# Shaping a nanobody against a DUF2007 protein, swap by swap

The target was a DUF2007 domain-containing protein from Bacteroidota: MKFELLYSFDNYVSAHIALGRLQHEGIDCYLVDEHSATITPYLSNALGGIKLMVDQTRVEEAIALLAETAGE

The starting nanobody, numbered sequentially along its chain, was: EVQLVESGGGLVQPGGSLRLSCAASGRISLFAAEAWYRQAPGKGRELVAGIDVLGNTLYADSVKGRFTISRDNAKNTLYLQMNSLRPEDTAVYYCAASHRGYYGGGSYYEENLDYWGQGTLVTVSS

Modelled complex:
């Protein structure tokens, strides 16, 4: 199973909300915590952040779920 | 294969309005980040506006208060409403998108946008 980056967050609360939303729908996903995100957020956007990794076969479904939540 | 197709460009007088559309088709039609770029003759491409899956938006200072980026998920279409147009807004406008989003505006760096449309010309002239 291969995972792809969906979104890199700047805080744990937002990251865990998104993670929980996807897991509740049965999508395999996990967070990778990049320590430098809390120190240099702009310089570490590509290298840092709290990265939500999602099963590559379910990325579009994951995007749709997150978009539904944001639109509320 | 993802395709992005812009439409809505044209000739408009200063002070006028246009709405650009970007339709996505292909295997993946929803994106974590989307943006409008523009390129004036003889200049580099520059970010105009961005929107991501979480609803965050970002605008270039030169268009704030005049342009509005939006997305209709049901139609899978990205829009740019352009009001109070000026001659310096004359450019080819491109839509761009990615499966990945990043906090702090990183979503909209040119190198983070994987898919690009062919562009639509907007000319603002008397």
């Amino acid at each position: 199973m291969k995972f792809e980056l969906l979104y890199s967050f700047d805080n744990y609360v937002s990251a865990h909300i998104a993670l929980g939303r996807l897991q509740h729908e049965g999508i395999d996903c996990y967070l990778v915590d990049e320590h430098s995100a809390t120190i240099t957020p702009y310089l570490s956007n590509a290298l840092g952040g709290i990265k939500l990794m999602v099963d590559q076969t379910r990325v579009e479904e994951a995007i749709a779920l997150l978009a539904e939540t944001a639109g509320e | 294969e993802v395709q992005l197709v812009e439409s809505g460009g044209g000739l408009v007088q200063p002070g006028g309005s246009l709405r650009l559309s970007c339709a996505a088709s292909g295997r993946i039609s929803l994106f974590a980040a989307e943006a409008w770029y523009r390129q004036a003759p003889g200049k580099g491409r520059e970010l105009v506006a961005g929107i991501d899956v979480l609803g965050n938006t970002l605008y270039a200072d030169s268009v704030k208060g005049r342009f509005t980026i939006s997305r209709d998920n049901a139609k899978n279409t990205l829009y740019l409403q352009m009001n109070s147009l000026r001659p310096e807004d004359t450019a080819v406008y491109y839509c761009a998108a990615s499966h990945r989003g990043y906090y702090g505006g990183g979503s909209y760096y040119e190198e983070n946008l994987d898919y690009w449309g062919q562009g639509t010309l907007v000319t603002v002239s008397s």

Every structure and outcome here came from computation, and none was measured.

## Round 1: F31P

Swapping F31 in CDR1 for proline sharply decreased predicted affinity. The phenylalanine had only grazed I63 on a target helix, yet the variant had no reliable binding pose. Proline restricts the backbone and removes a bulky ring here, so the loop's own shape may have suffered.

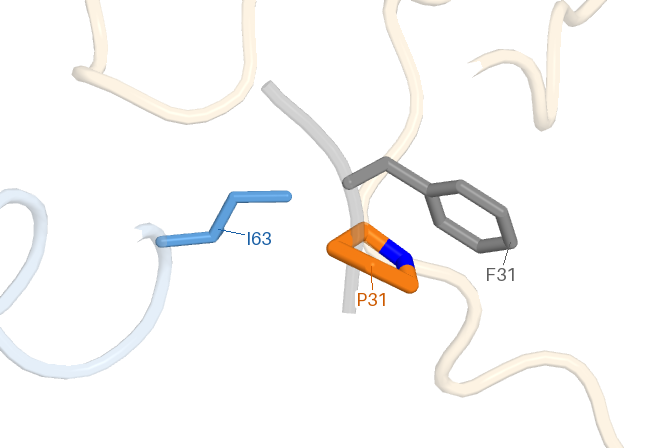
F31P beside target I63, with the old side chain in gray, the new one in orange and the target in blue. These views use one predicted model apiece and draw its polar contacts as dashes; the text goes by what most predictions agree on, which may be fewer bonds.

## Round 2: Y103N

Y103N, in CDR3, was expected to hurt binding. Tyrosine had rested against target F9, D10 and N45. Asparagine kept the backbone hydrogen bonds to target S8 and N45 and added hydrogen bonds to Y7 and D10, but its packing shifted to Y7 and D10. The new polar contacts may not have repaid the cost of shedding water.

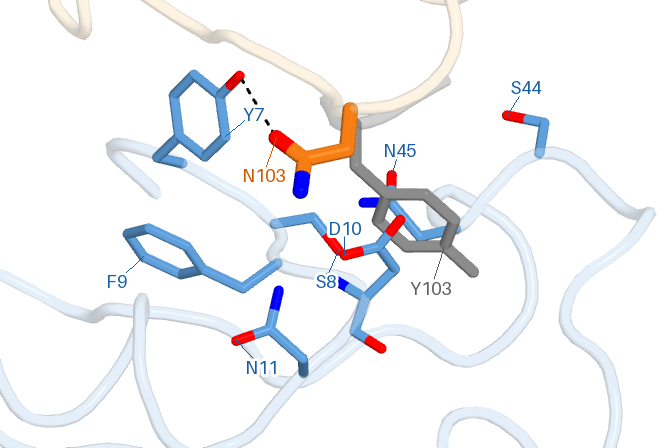
Y103N with target Y7, S8, F9, D10 and N45.

## Round 3: G101R

The CDR3 swap G101R was predicted to destabilize the complex severely. Glycine had paired its backbone with that of L6 and S8 on a target strand, as in a β-sheet. With arginine, no convincing complex emerged, probably because such close pairing leaves little room for a long side chain.

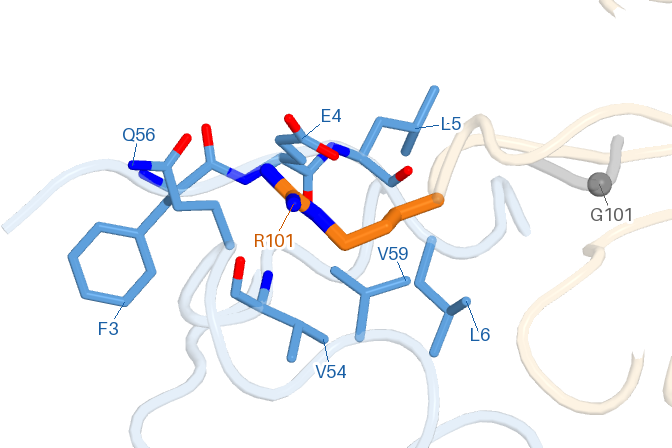
G101R laid onto the earlier design's pose, near target E4, L5, L6 and V59.

## Round 4: V53Y, Y102F and G106L

With V53Y in CDR2 and Y102F and G106L in CDR3, the nanobody was expected to be a much weaker binder. V53 had nestled among target Y7, I63, L66 and A67, between strand and helix. Y102 had lain against target L5, S8 and N45, while G106 skimmed N45. The variant could not be placed reliably. Tyrosine may have crowded the valine's niche, though no swap was isolated.

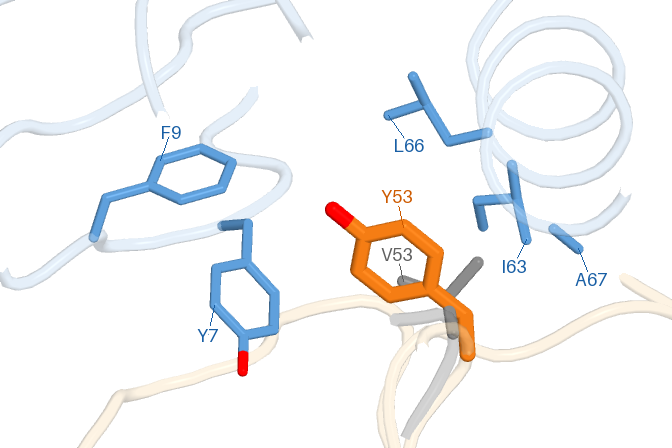
V53Y among target Y7, F9, I63, L66 and A67.

## Round 5: H99T

Predicted affinity increased with H99T in CDR3, making this the best design so far. Histidine and threonine both made only glancing contact with target L5, L6, V59 and I63, so the contacts did not explain the gain. T99 was carried forward.

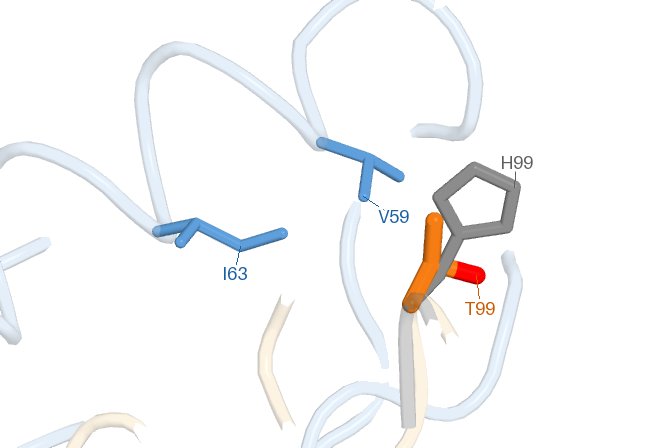
H99T next to target V59 and I63.

## Round 6: A32T, L54V and N112L

A32T, L54V and N112L, one in each CDR, were together expected to hurt badly. A32 had brushed target L6 and I63, L54 had leaned on target Y7 and F9, and N112 had no lasting contact. No dependable pose remained. The shorter valine might have reached those aromatic rings poorly, but the other swaps could also have disturbed their loops.

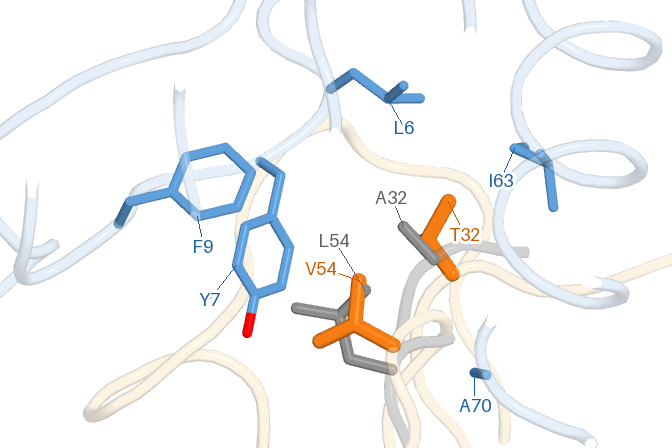
L54V and A32T with target L6, Y7, F9 and I63.

## Round 7: G55R, Y102M and N112S

Combining G55R in CDR2 with Y102M and N112S in CDR3 greatly decreased predicted affinity. Arginine settled against target A70, which glycine had hardly reached. Methionine kept the tyrosine's contact with target S8 but traded L5 for N45 and A46, and position 112 stayed out of steady contact. Losing the aromatic ring or the glycine's backbone freedom may have outweighed the new packing.

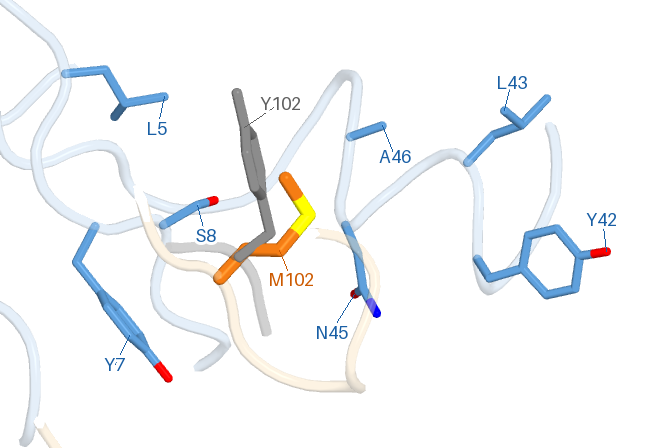
Y102M near target L5, S8, N45 and A46.

## Round 8: R100W, G101N and Y103L

The CDR3 swaps R100W, G101N and Y103L were predicted to destabilize the complex greatly. This stretch had run along the target strand, with R100 against target L5, G101 backbone-bonded to L6 and S8, and Y103 backbone-bonded to S8. The variant had no trustworthy binding mode. As in round 3, giving position 101 a side chain was a plausible cause, though unproven here.

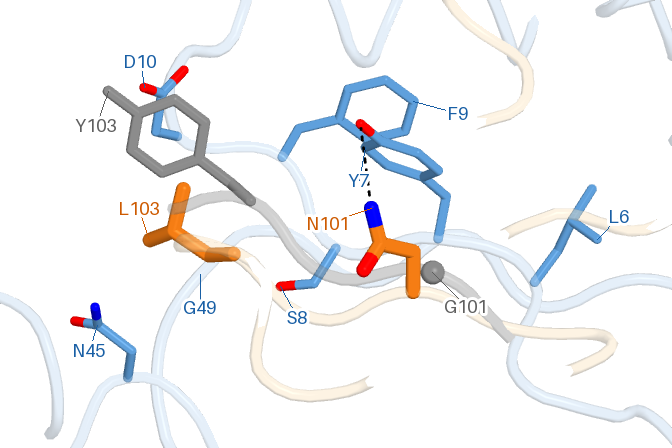
Y103L and G101N alongside target L6, Y7, S8, F9 and D10.

## Round 9: L30N, L54D and T99F

A variant carrying L30N in CDR1, L54D in CDR2 and T99F in CDR3 was expected to be a far weaker binder. L30 had contacted target E60 and A64, L54 had covered target Y7 and F9, and T99 had made only light contacts. With no clear pose, the cause stayed uncertain, but pressing a charged aspartate against aromatic rings was likely to be costly.

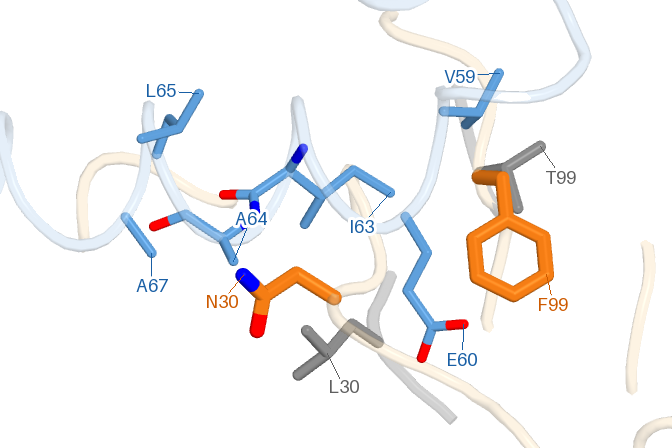
T99F and L30N laid onto the earlier design's pose, by target V59, E60, I63 and A64.

## Round 10: Y102W

On its own, Y102W in CDR3 decreased predicted affinity steeply. Tyrosine had fitted against target L5 and S8, whereas the tryptophan variant found no well-defined position on the target. The larger ring system may have disrupted the backbone pairing on either side of it.

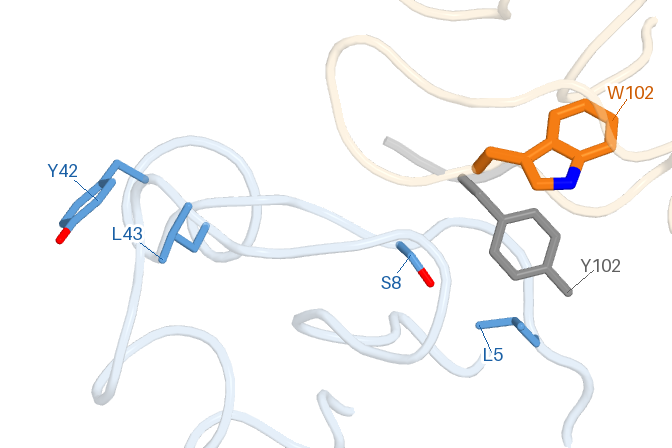
Y102W with target L5, S8, Y42 and L43.

## Round 11: L30N, L54F and T99R

Spread across the three CDRs, L30N, L54F and T99R left predicted affinity about unchanged and were not kept. N30 added a side-chain hydrogen bond to target E60, F54 reached target L66 as well as Y7 and F9, and R99 lay against target V59. The binder's N56, however, lost its hydrogen bond to target Y7. Gains and losses may have cancelled.

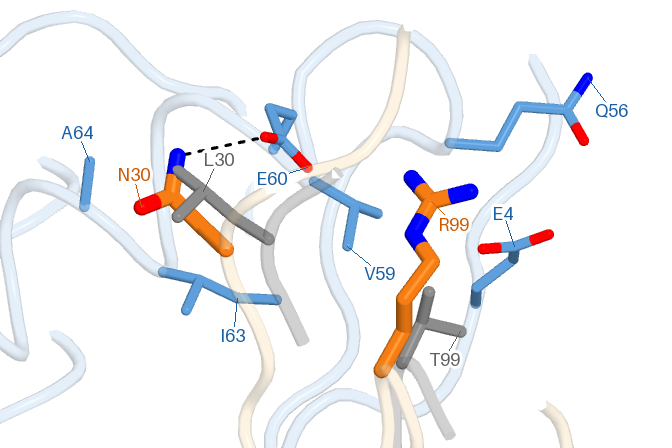
L30N and T99R near target V59, E60, I63 and A64.

## Round 12: V53W, L54K and Y102M

V53W and L54K in CDR2, joined by Y102M in CDR3, were expected to hurt severely. V53 and L54 had covered the target's hydrophobic patch around Y7, F9 and L66, and Y102 had met target L5 and S8. No credible complex was predicted. Extra bulk and charge on that patch were likely liabilities, although the methionine could have contributed.

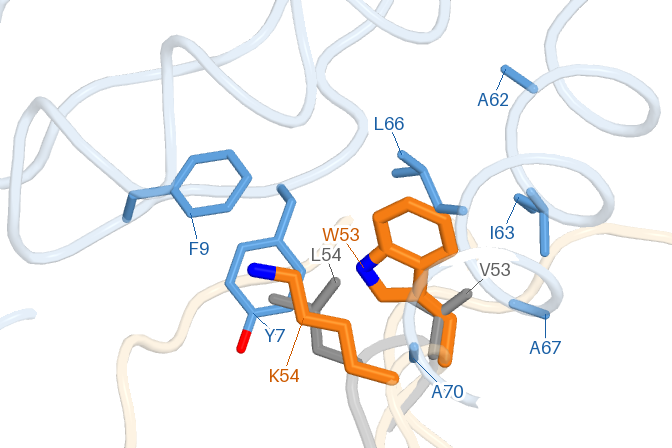
V53W and L54K laid onto the earlier design's pose, among target Y7, F9, I63, L66 and A67.

## Round 13: V53W

Tried alone, V53W in CDR2 was predicted to destabilize the complex drastically. Valine's packing against target Y7, I63, L66 and A67 gave way to an uncertain pose. Tryptophan is hydrophobic too, so size was the likelier problem, consistent with the tyrosine variant in round 4.

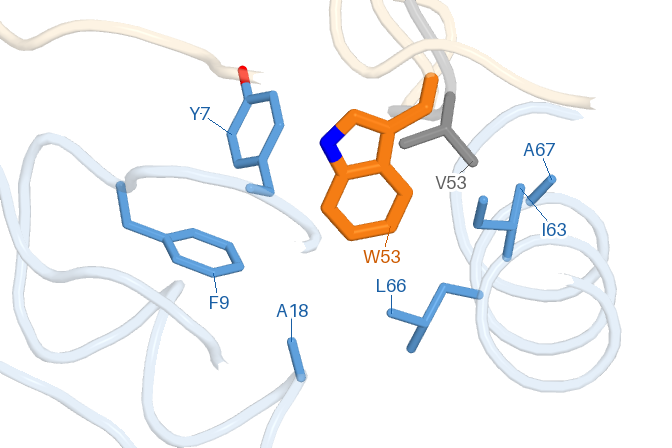
V53W with target Y7, F9, I63, L66 and A67.

## Round 14: N56F, T99G and Y109I

Predicted affinity decreased markedly when N56F in CDR2 was combined with T99G and Y109I in CDR3. N56 had hydrogen-bonded to target Y7, T99 had lightly touched the target's strand and helix, and Y109 had no persistent contact. The variant's placement was unresolved. Phenylalanine's side chain cannot make that bond, and glycine may have loosened CDR3, but their effects could not be separated.

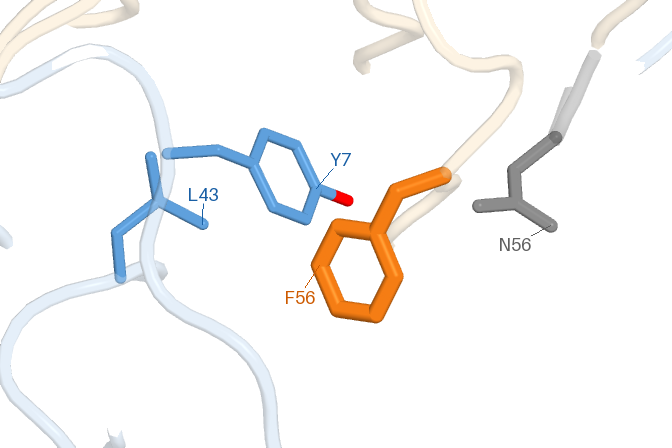
N56F beside target Y7 and L43.

## Round 15: D52I

With D52I in CDR2, the nanobody was expected to be a much weaker binder. Aspartate had both touched and hydrogen-bonded to target Y7, and no reliable pose survived its replacement. Isoleucine's side chain offers packing alone, which suggested that this tyrosine needed a polar partner here.

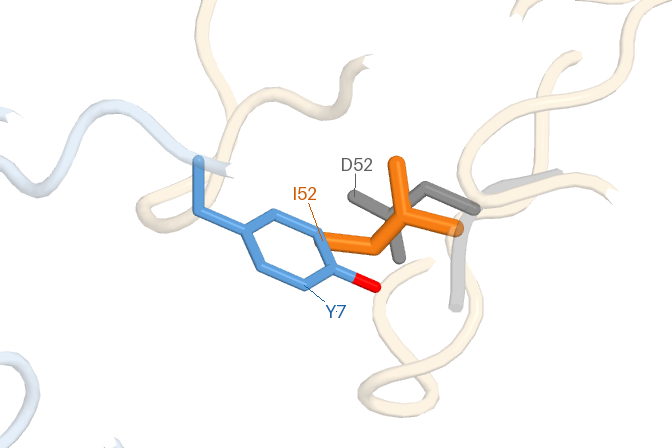
D52I next to target Y7.

## Round 16: L54F, Y103S and G106E

L54F in CDR2, with Y103S and G106E in CDR3, was predicted to stabilize the complex, and all three joined T99 in the best design so far.

F54 again extended the packing from target Y7 and F9 to L66, and the binder's N56 again lost its bond to Y7. S103 kept the backbone pairing with target S8 and the packing on F9 and D10. Its small hydroxyl side chain bonded to the backbone of S8 and D10, and its own backbone bonded to target N45.

Where glycine had made no stable contact, E106 lay against target S44 and N45, hydrogen-bonding to S44 and the backbone of N45 and A46. Each swap added plausible interactions, so none could take sole credit.

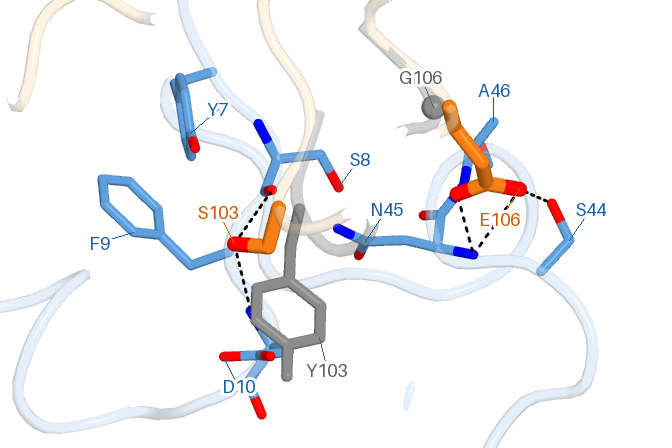
Y103S and G106E with target S8, F9, D10, S44, N45 and A46.

## Round 17: L30N

By itself, L30N in CDR1 was expected neither to help nor to hurt appreciably, and it was set aside. Asparagine preserved leucine's backbone bond to target E60 and its packing against E60 and A64. It added a side-chain bond to E60, and both it and the binder's T99 now pressed against target I63. Burying a polar group may have offset these additions.

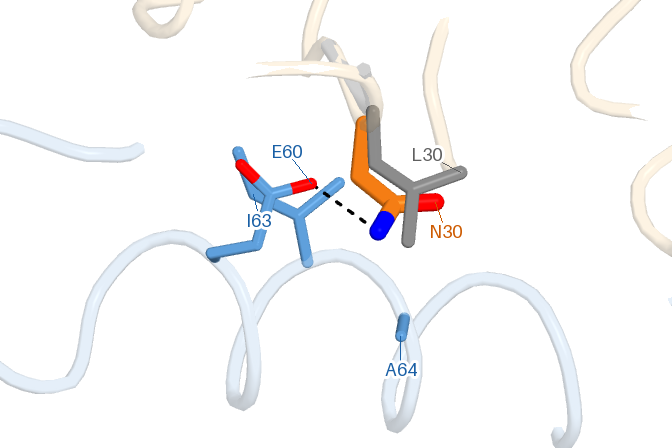
L30N beside target E60, I63 and A64.

## Round 18: L30N, S107G and Y109N

When L30N was accompanied by S107G and Y109N in CDR3, predicted affinity increased, and all three were kept. N30 made the same contacts as in round 17, while positions 107 and 109 had no sustained target contact before or after.

Elsewhere, T99 gained packing against target I63, and S103 gained packing and a backbone bond with target Y7. In exchange, Y102 left target A46, S103 lost its bond to target N45, and E106 lost its bond to target S44. Since L30N alone was neutral, the CDR3 swaps probably mattered, perhaps by reshaping the loop or acting together with N30.

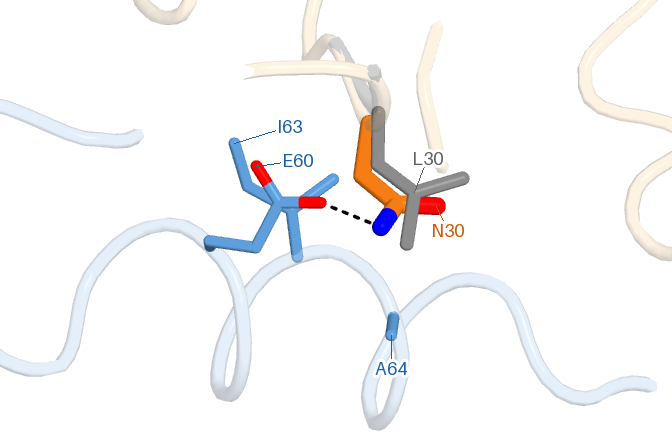
L30N with target E60, I63 and A64.

## What this target wants from a binder

The best design overall came from round 18 and was expected to be a far stronger binder than the start. It carried L30N, L54F, H99T, Y103S, G106E, S107G and Y109N.

Its sequence was: EVQLVESGGGLVQPGGSLRLSCAASGRISNFAAEAWYRQAPGKGRELVAGIDVFGNTLYADSVKGRFTISRDNAKNTLYLQMNSLRPEDTAVYYCAASTRGYSGGEGYNEENLDYWGQGTLVTVSS

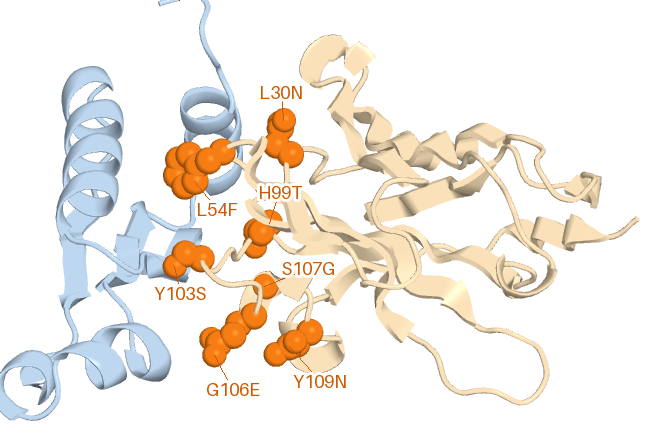
The whole final complex, with the target in pale blue, the binder in pale orange and side chains that differ from the start as orange spheres.

The predictions favored a CDR3 that paired with the target's L5 to F9 strand. That meant glycine at binder position 101, flanked by R100 and Y102 packing against the strand. Serine at 103 suited the target backbone, although it was only tried alongside other swaps. Threonine was preferred to histidine at 99.

Between the target's strand and helix, they favored a hydrogen-bonding aspartate at binder position 52, a compact valine at 53, and a hydrophobic leucine or phenylalanine at 54, all gathered around target Y7. In CDR1, S29 and N30 offered hydrogen bonds to target E60, though leucine at 30 did about as well in a direct comparison.

The clearest things to avoid, each predicted to weaken binding alone, were proline at 31, isoleucine at 52, tryptophan at 53 or 102, arginine at 101 and asparagine at 103. A charge at 54 appeared only in combinations that fared poorly, making it a less certain warning.